Researcher: The target is the transcription regulator PadR N-terminal domain-containing protein from Brevibacterium aurantiacum, with this sequence: MAPRRPNEDEEWLDARIESWVETYKKSMLTPAILALIAEHQPAGIATITDALTQRTGWQITERGLYRNVKRLQDSGFIANTDVNAPRTGAKRKELSLTKIGKEFLAGITDNFIELPDK

The starting design is a 69-residue minibinder: SQERLERAMRKVEDRIERAVKEYQKNPPNVVERGELRLMLQKLKFYNVLVGPTERGQQLIREGQEILNQ

How does it sit on the target?

Modeller: The structures are computed rather than measured, and every effect on binding is a judgment drawn from how a prediction rates the interface.

The binder's second helix makes most of the contact. At one end, its Arg33 and Arg37 form salt bridges with the target's Asp14, and Arg37 also pairs with Glu18. In the middle, binder Leu38 and Gln41 meet target Tyr24 and Lys25. Further along, binder Phe45 lies against target Met28, Pro31, Ala32 and Phe112, with binder Val48 and Leu49 continuing the nonpolar face. The first helix touches target Ile113, while the third hydrogen bonds to the backbone of target Arg55.

Researcher: What happens with Arg4 to Lys, in the binder's first helix?

Modeller: Predicted binding is about the same. The arginine has no steady partner here, and the lysine rests against target Ile113. Both are long, flexible and positive, so the swap probably alters little. The starting design remains the parent sequence, the one that changes are made on and compared with.

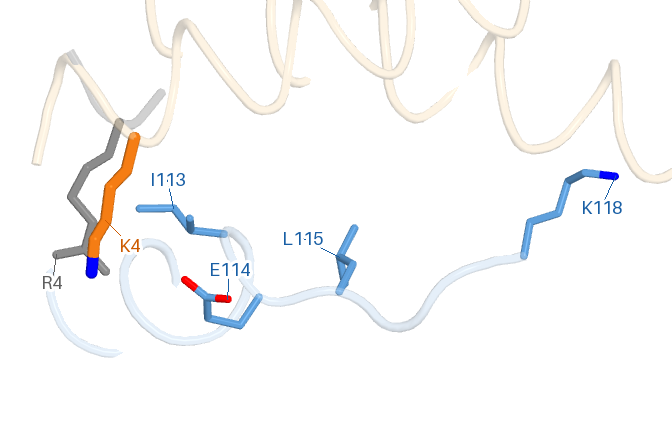
Arg4 to Lys near target Ile113 and Glu114, with the old side chain gray, the new one orange and target residues blue. Only one of the repeated predictions is pictured each time, with dashes for its possible hydrogen bonds; only those that persist from model to model count as bonds in the text.

Researcher: And Leu5 to Ala, Val30 to Pro and Arg61 to Lys together?

Modeller: That design ranks higher and becomes the parent sequence. In the first helix, Ala5 keeps only a trace of the leucine's contact with target Ile113. Pro30 meets target Glu10, Leu13 and Asp14, just as the valine does. Position 61, in the third helix, stays off the target, and binder Pro52 loses its contact with target Arg55. These contacts don't explain the gain. Proline often suits the beginning of a helix and may steady the second one, but no single change can take the credit.

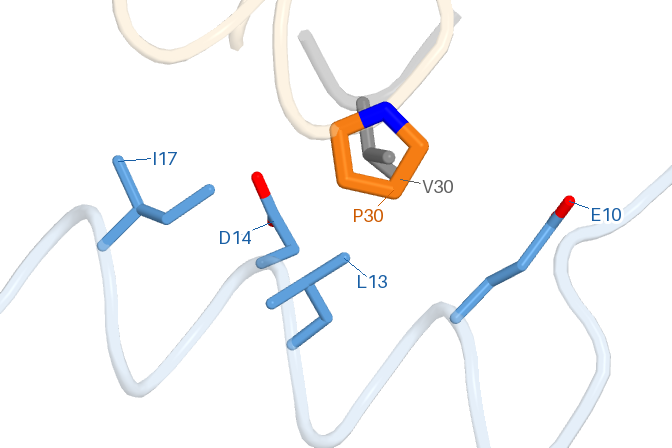
Val30 to Pro beside target Glu10, Leu13, Asp14 and Ile17.

Researcher: What about Arg15 to Val, in the first helix?

Modeller: Predicted affinity hardly moves, so the parent sequence stays. The arginine only grazes target Pro116, and the valine has no steady contact. Elsewhere, binder Lys44 gains a hydrogen bond to the backbone of target Thr56, and binder Val48 and Pro52 settle against target Arg55, with no evident benefit. Position 15 seems peripheral.

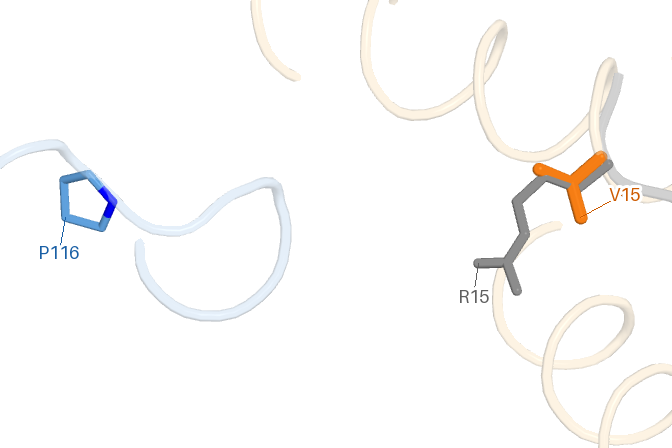
Arg15 to Val near target Pro116.

Researcher: How does Arg37 to Ala fare, in the second helix?

Modeller: It is predicted to be harmless, though no improvement, and isn't kept. The alanine still touches target Val21 but gives up the salt bridges to Asp14 and Glu18. Exposed charge pairs often contribute less than their appearance suggests, because water solvates the separated charges well. That may be the case here.

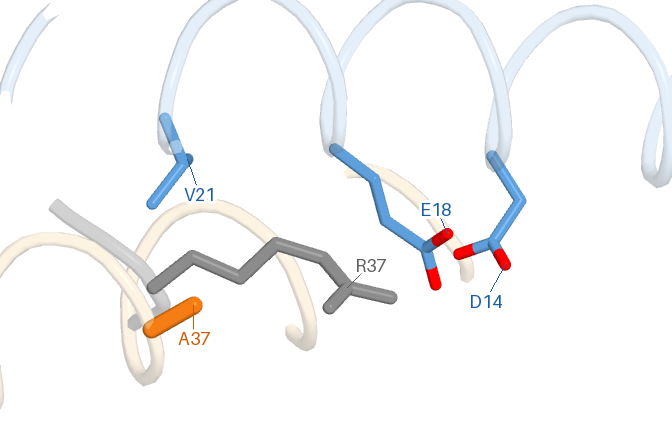
Arg37 to Ala facing target Asp14, Glu18 and Val21.

Researcher: Suppose we combine Ala8 to Arg, Met39 to Leu and Leu49 to Val.

Modeller: Predicted binding is weaker, and the parent sequence stands. Beforehand, Ala8 in the first helix brushes target Ile113. In the second helix, Met39 has no steady target contact, while Leu49 lies against target Thr109 and Ile113. The new design has no reliable placement, so its contacts are unknown. A bulky arginine might crowd the interface, or the shorter valine might leave a gap, but the three effects can't be separated.

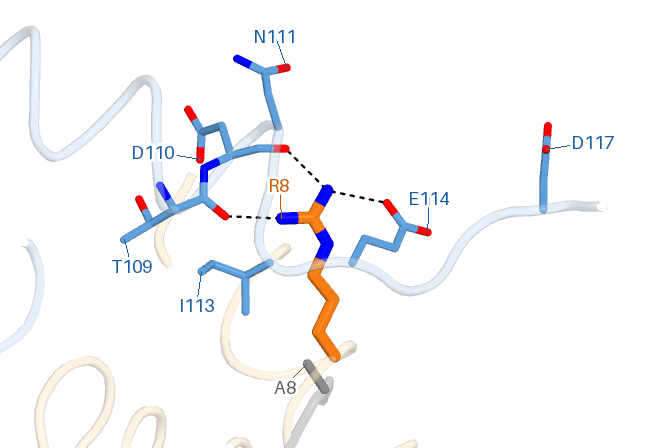
Ala8 to Arg near target Thr109, Asp110, Ile113 and Glu114.

Researcher: What does Ala5 to Arg do?

Modeller: It ranks level with the parent sequence, which keeps Ala5. The alanine scarcely reaches target Ile113, whereas the arginine hydrogen bonds to target Thr109 and forms salt bridges with Asp110 and Glu114. The charges complement each other, but the cost of desolvating and ordering a long side chain may cancel the benefit.

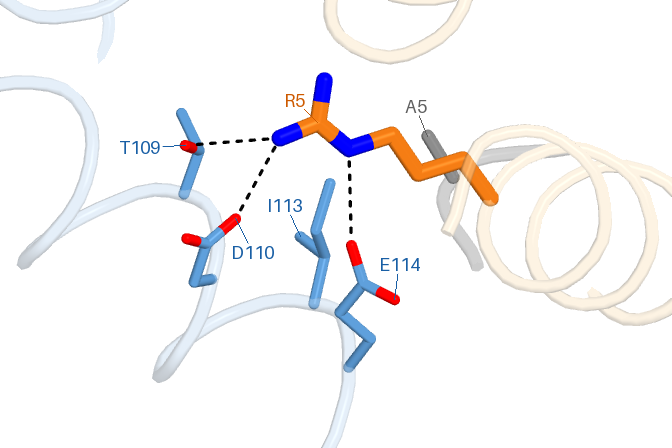
Ala5 to Arg beside target Thr109, Asp110, Ile113 and Glu114.

Researcher: And Pro27 to Ser, in the loop before the second helix?

Modeller: The prediction is essentially unchanged, and the proline stays. Neither residue holds a contact with the target, and the loop appears to tolerate the more flexible serine.

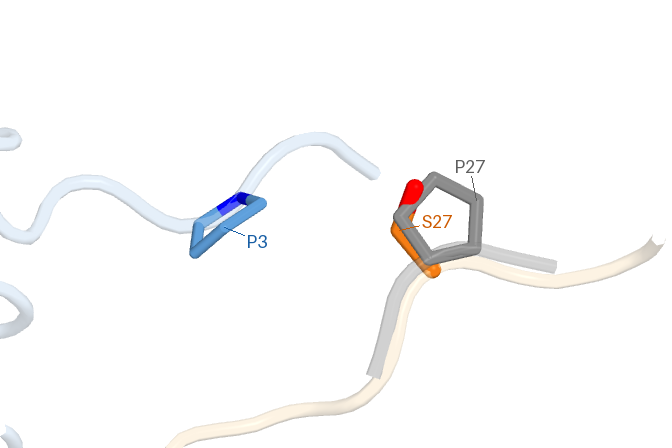
Pro27 to Ser with target Pro3.

Researcher: What about Leu49 to Asn?

Modeller: Predicted affinity decreases sharply, so the change is dropped. The leucine covers target Thr109 and Ile113, and with asparagine the prediction can't settle on how the binder sits. Asparagine is similar in size, but its amide needs hydrogen bond partners that this largely nonpolar patch probably can't supply. The earlier loss in the design containing Val49 is also consistent with a preference for leucine.

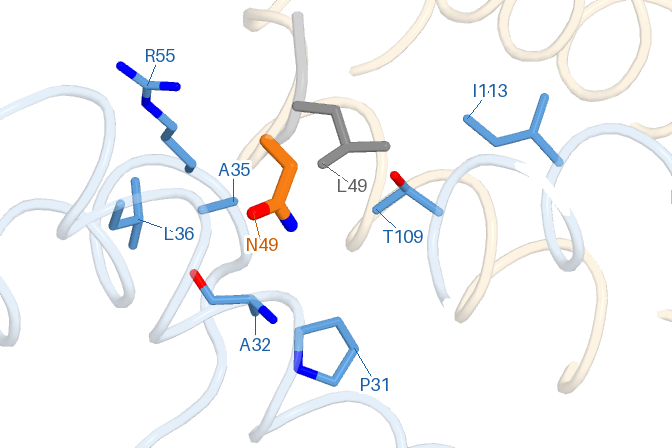
Leu49 to Asn, laid onto the parent sequence's pose, among target Pro31, Ala32, Ala35, Leu36, Thr109 and Ile113.

Researcher: How about Gln41 to Lys, midway along the second helix?

Modeller: That design comes out far behind in the prediction and is set aside. The glutamine lies against target Tyr24 and Lys25 and hydrogen bonds to Trp58. The lysine version yields no trustworthy arrangement of the complex. A plausible reason is that it puts a positive charge in a partly enclosed site next to the target's own Lys25.

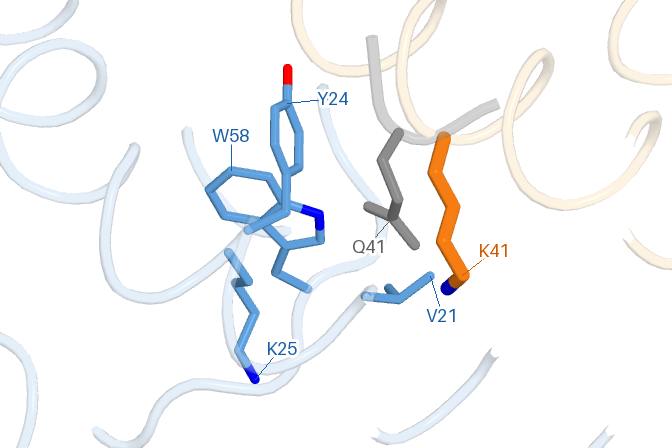
Gln41 to Lys among target Val21, Tyr24, Lys25 and Trp58.

Researcher: What if Arg4 to Lys, Leu38 to Val and Lys42 to Glu come together?

Modeller: Predicted binding is much weaker, and none is carried forward. In the current parent sequence, Arg4 hydrogen bonds to the backbone of target Asp110, while Leu38 and Lys42 in the second helix both lean on target Tyr24. Where the changed binder sits is uncertain. Lys4 alone makes little difference in the starting design, so suspicion falls on the two changes around Tyr24, without showing which matters.

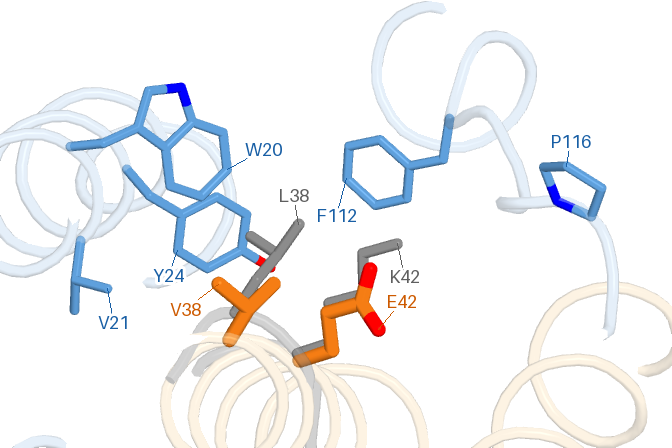
Lys42 to Glu and Leu38 to Val near target Trp20, Val21, Tyr24 and Phe112.

Researcher: And Gln41 to Val?

Modeller: Predicted affinity increases greatly, making this the new parent sequence. The valine keeps the contacts with target Tyr24 and Lys25 and forgoes the hydrogen bond to Trp58. Taken with the lysine result, this suggests the site prefers a compact nonpolar group. Valine can sit against the tyrosine ring and the hydrocarbon stem of Lys25 without burying an amide or a charge.

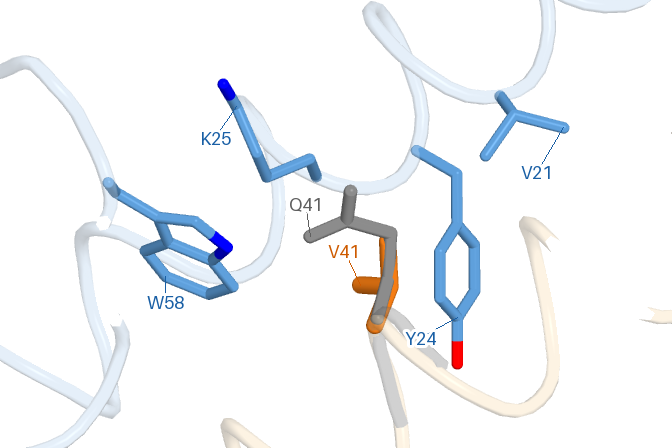
Gln41 to Val among target Val21, Tyr24, Lys25 and Trp58.

Researcher: What comes of Arg37 to Asn, Lys44 to Val and Phe45 to Gly, all in the second helix?

Modeller: The combination is predicted to be very harmful and is discarded. In the parent sequence, Arg37 pairs with target Asp14 and Glu18, Lys44 lies along target Thr56 and Trp58, and Phe45 nestles against target Met28, Pro31 and Ala32. No dependable binding position emerges afterwards. Since position 37 tolerates alanine, the lost salt bridges are an unlikely cause. Glycine is the main suspect, as it removes a large ring and tends to destabilize helices, though its effect isn't isolated.

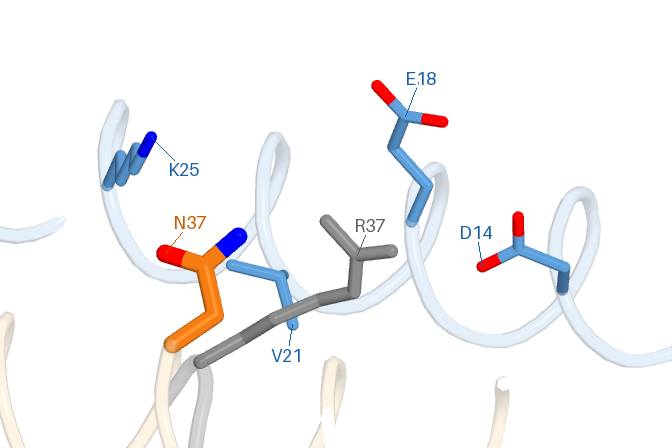
Arg37 to Asn facing target Asp14, Glu18, Val21 and Lys25.

Researcher: And Val31 to Phe, Arg33 to Lys and Gly34 to Ser, early in that helix?

Modeller: This design ranks far lower, leaving the parent sequence in place. Phe31 and Ser34 press against target Ile17, which the smaller originals only skim. Lys33 loses the arginine's salt bridge to target Asp14, binder Arg37 also lets go of Asp14, and binder Pro30 leaves target Glu10 and Leu13. New contacts elsewhere, such as binder Leu38 with target Trp20, don't compensate. The added bulk may lever this end of the helix away, although Lys33 could also be responsible.

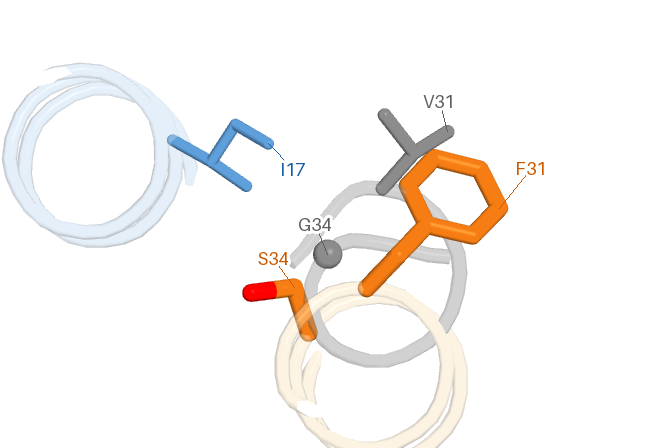
Gly34 to Ser and Val31 to Phe beside target Ile17.

Researcher: What about Val48 to Ile, near the other end of the helix?

Modeller: Predicted affinity decreases, so valine is retained. Both residues touch target Ala32 and Leu36 and make a backbone hydrogen bond to target Arg55. Isoleucine also presses on Arg55 and Thr56, so the contact pattern alone doesn't account for the loss. Perhaps the pocket is already full with valine.

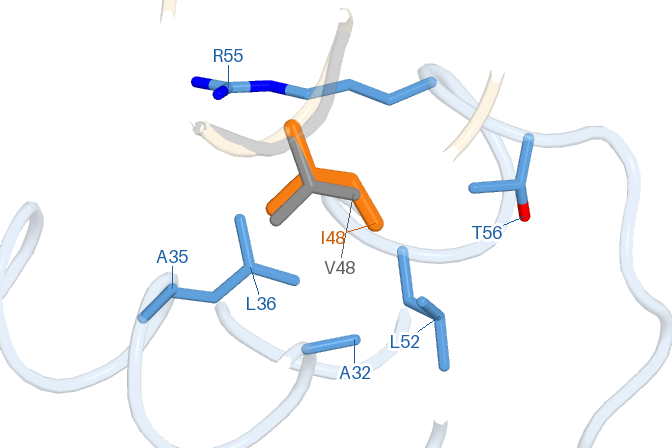
Val48 to Ile among target Ala32, Leu36, Arg55 and Thr56.

Researcher: How does Pro52 to Lys fare, in the loop after the second helix?

Modeller: It comes out ahead in the prediction and joins the parent sequence. The proline has no steady target contact by this point. The lysine lies along target Arg55 and hydrogen bonds to the backbone of target Gln54, and binder Asn47 gains a backbone hydrogen bond to Arg55. The lysine's reach, perhaps helped by a freer loop, seems to secure this edge.

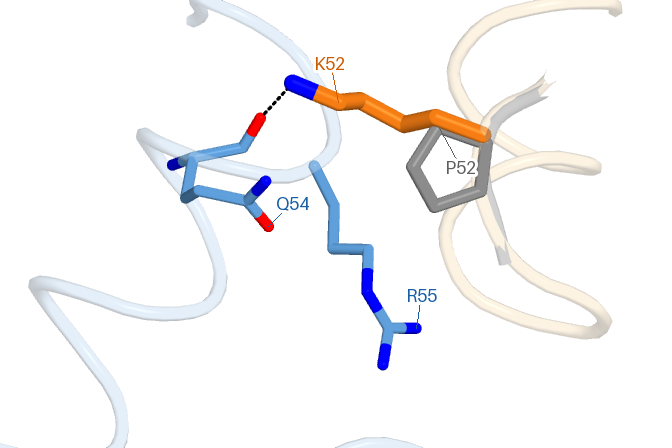
Pro52 to Lys beside target Gln54 and Arg55.

Researcher: And from there, Lys52 to Ser?

Modeller: Predicted binding is weaker, so the lysine stays. Serine loses the hydrogen bond to target Gln54 and makes only glancing contact with Arg55. Because serine would also free the loop, the lysine's advantage probably comes from its long side chain rather than just the removal of proline.

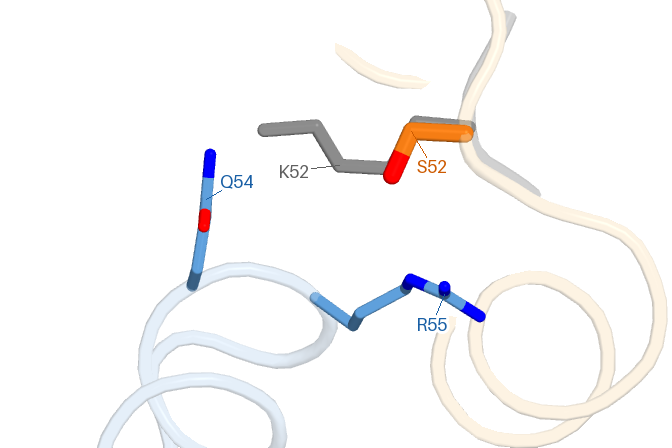
Lys52 to Ser beside target Gln54 and Arg55.

Researcher: What happens with Lys42 to Asp?

Modeller: The change is predicted to be helpful and is kept. Where the lysine simply rests on target Tyr24, the aspartate hydrogen bonds to it and touches target Phe112. Binder Leu38 also gains contact with target Val21. A short carboxylate seems well placed to accept a bond from the tyrosine's hydroxyl. Glutamate here belongs to a design that ranks far lower, but that one has other changes and a different parent sequence, so it can't tell us whether the longer acid fits.

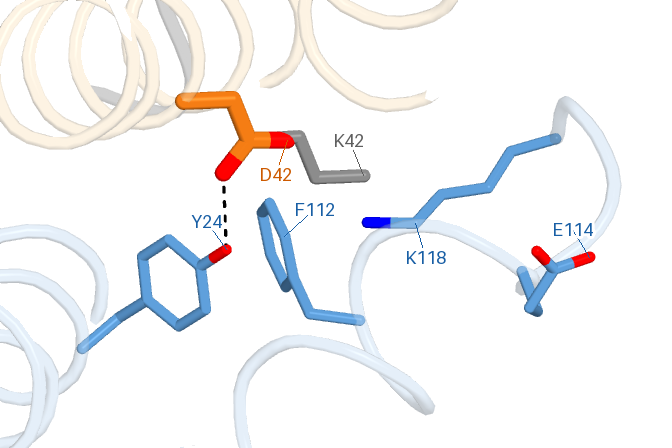
Lys42 to Asp near target Tyr24 and Phe112.

Researcher: Which design is best overall?

Modeller: That last one, which combines Leu5 to Ala, Val30 to Pro, Gln41 to Val, Lys42 to Asp, Pro52 to Lys and Arg61 to Lys. It ranks far higher than the starting design, and its interface is predicted with confidence. Its sequence is: SQERAERAMRKVEDRIERAVKEYQKNPPNPVERGELRLMLVDLKFYNVLVGKTERGQQLIKEGQEILNQ

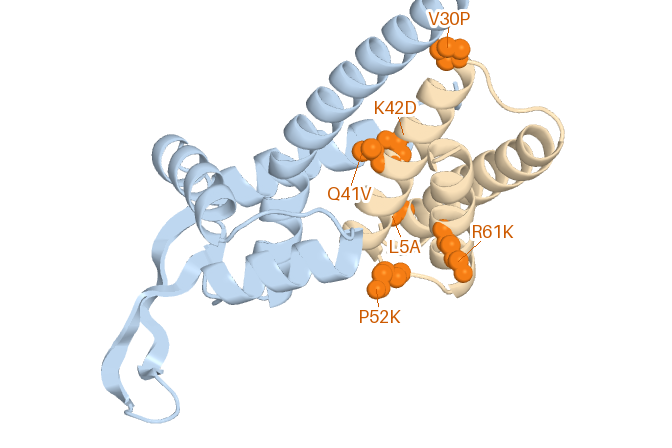
The final complex, with the target pale blue, the binder pale orange and side chains that differ from the start as orange spheres.

Researcher: So what does this target want from a binder?

Modeller: The predictions favor a helix with a closely fitted, mostly nonpolar face. Its best-supported positions are a compact valine at 41 against target Tyr24, Lys25 and Trp58, valine at 48 against target Ala32 and Leu36, and leucine at 49 by target Thr109. Binder Leu38 and Phe45 also look central, and Pro30 and Arg33 hold the end near target Asp14, though these four are only ever changed in groups.

The favored polar contacts are specific ones: aspartate at 42 bonding to target Tyr24, and a long lysine at 52 reaching the backbone of target Gln54. Adding salt bridges at position 5 or removing them at 37 makes little predicted difference.

The predictions argue against lysine at 41, asparagine at 49, extra bulk at 48 and a short side chain at 52. More tentatively, they discourage stripping the ring from position 45 or crowding target Ile17 from positions 31 and 34.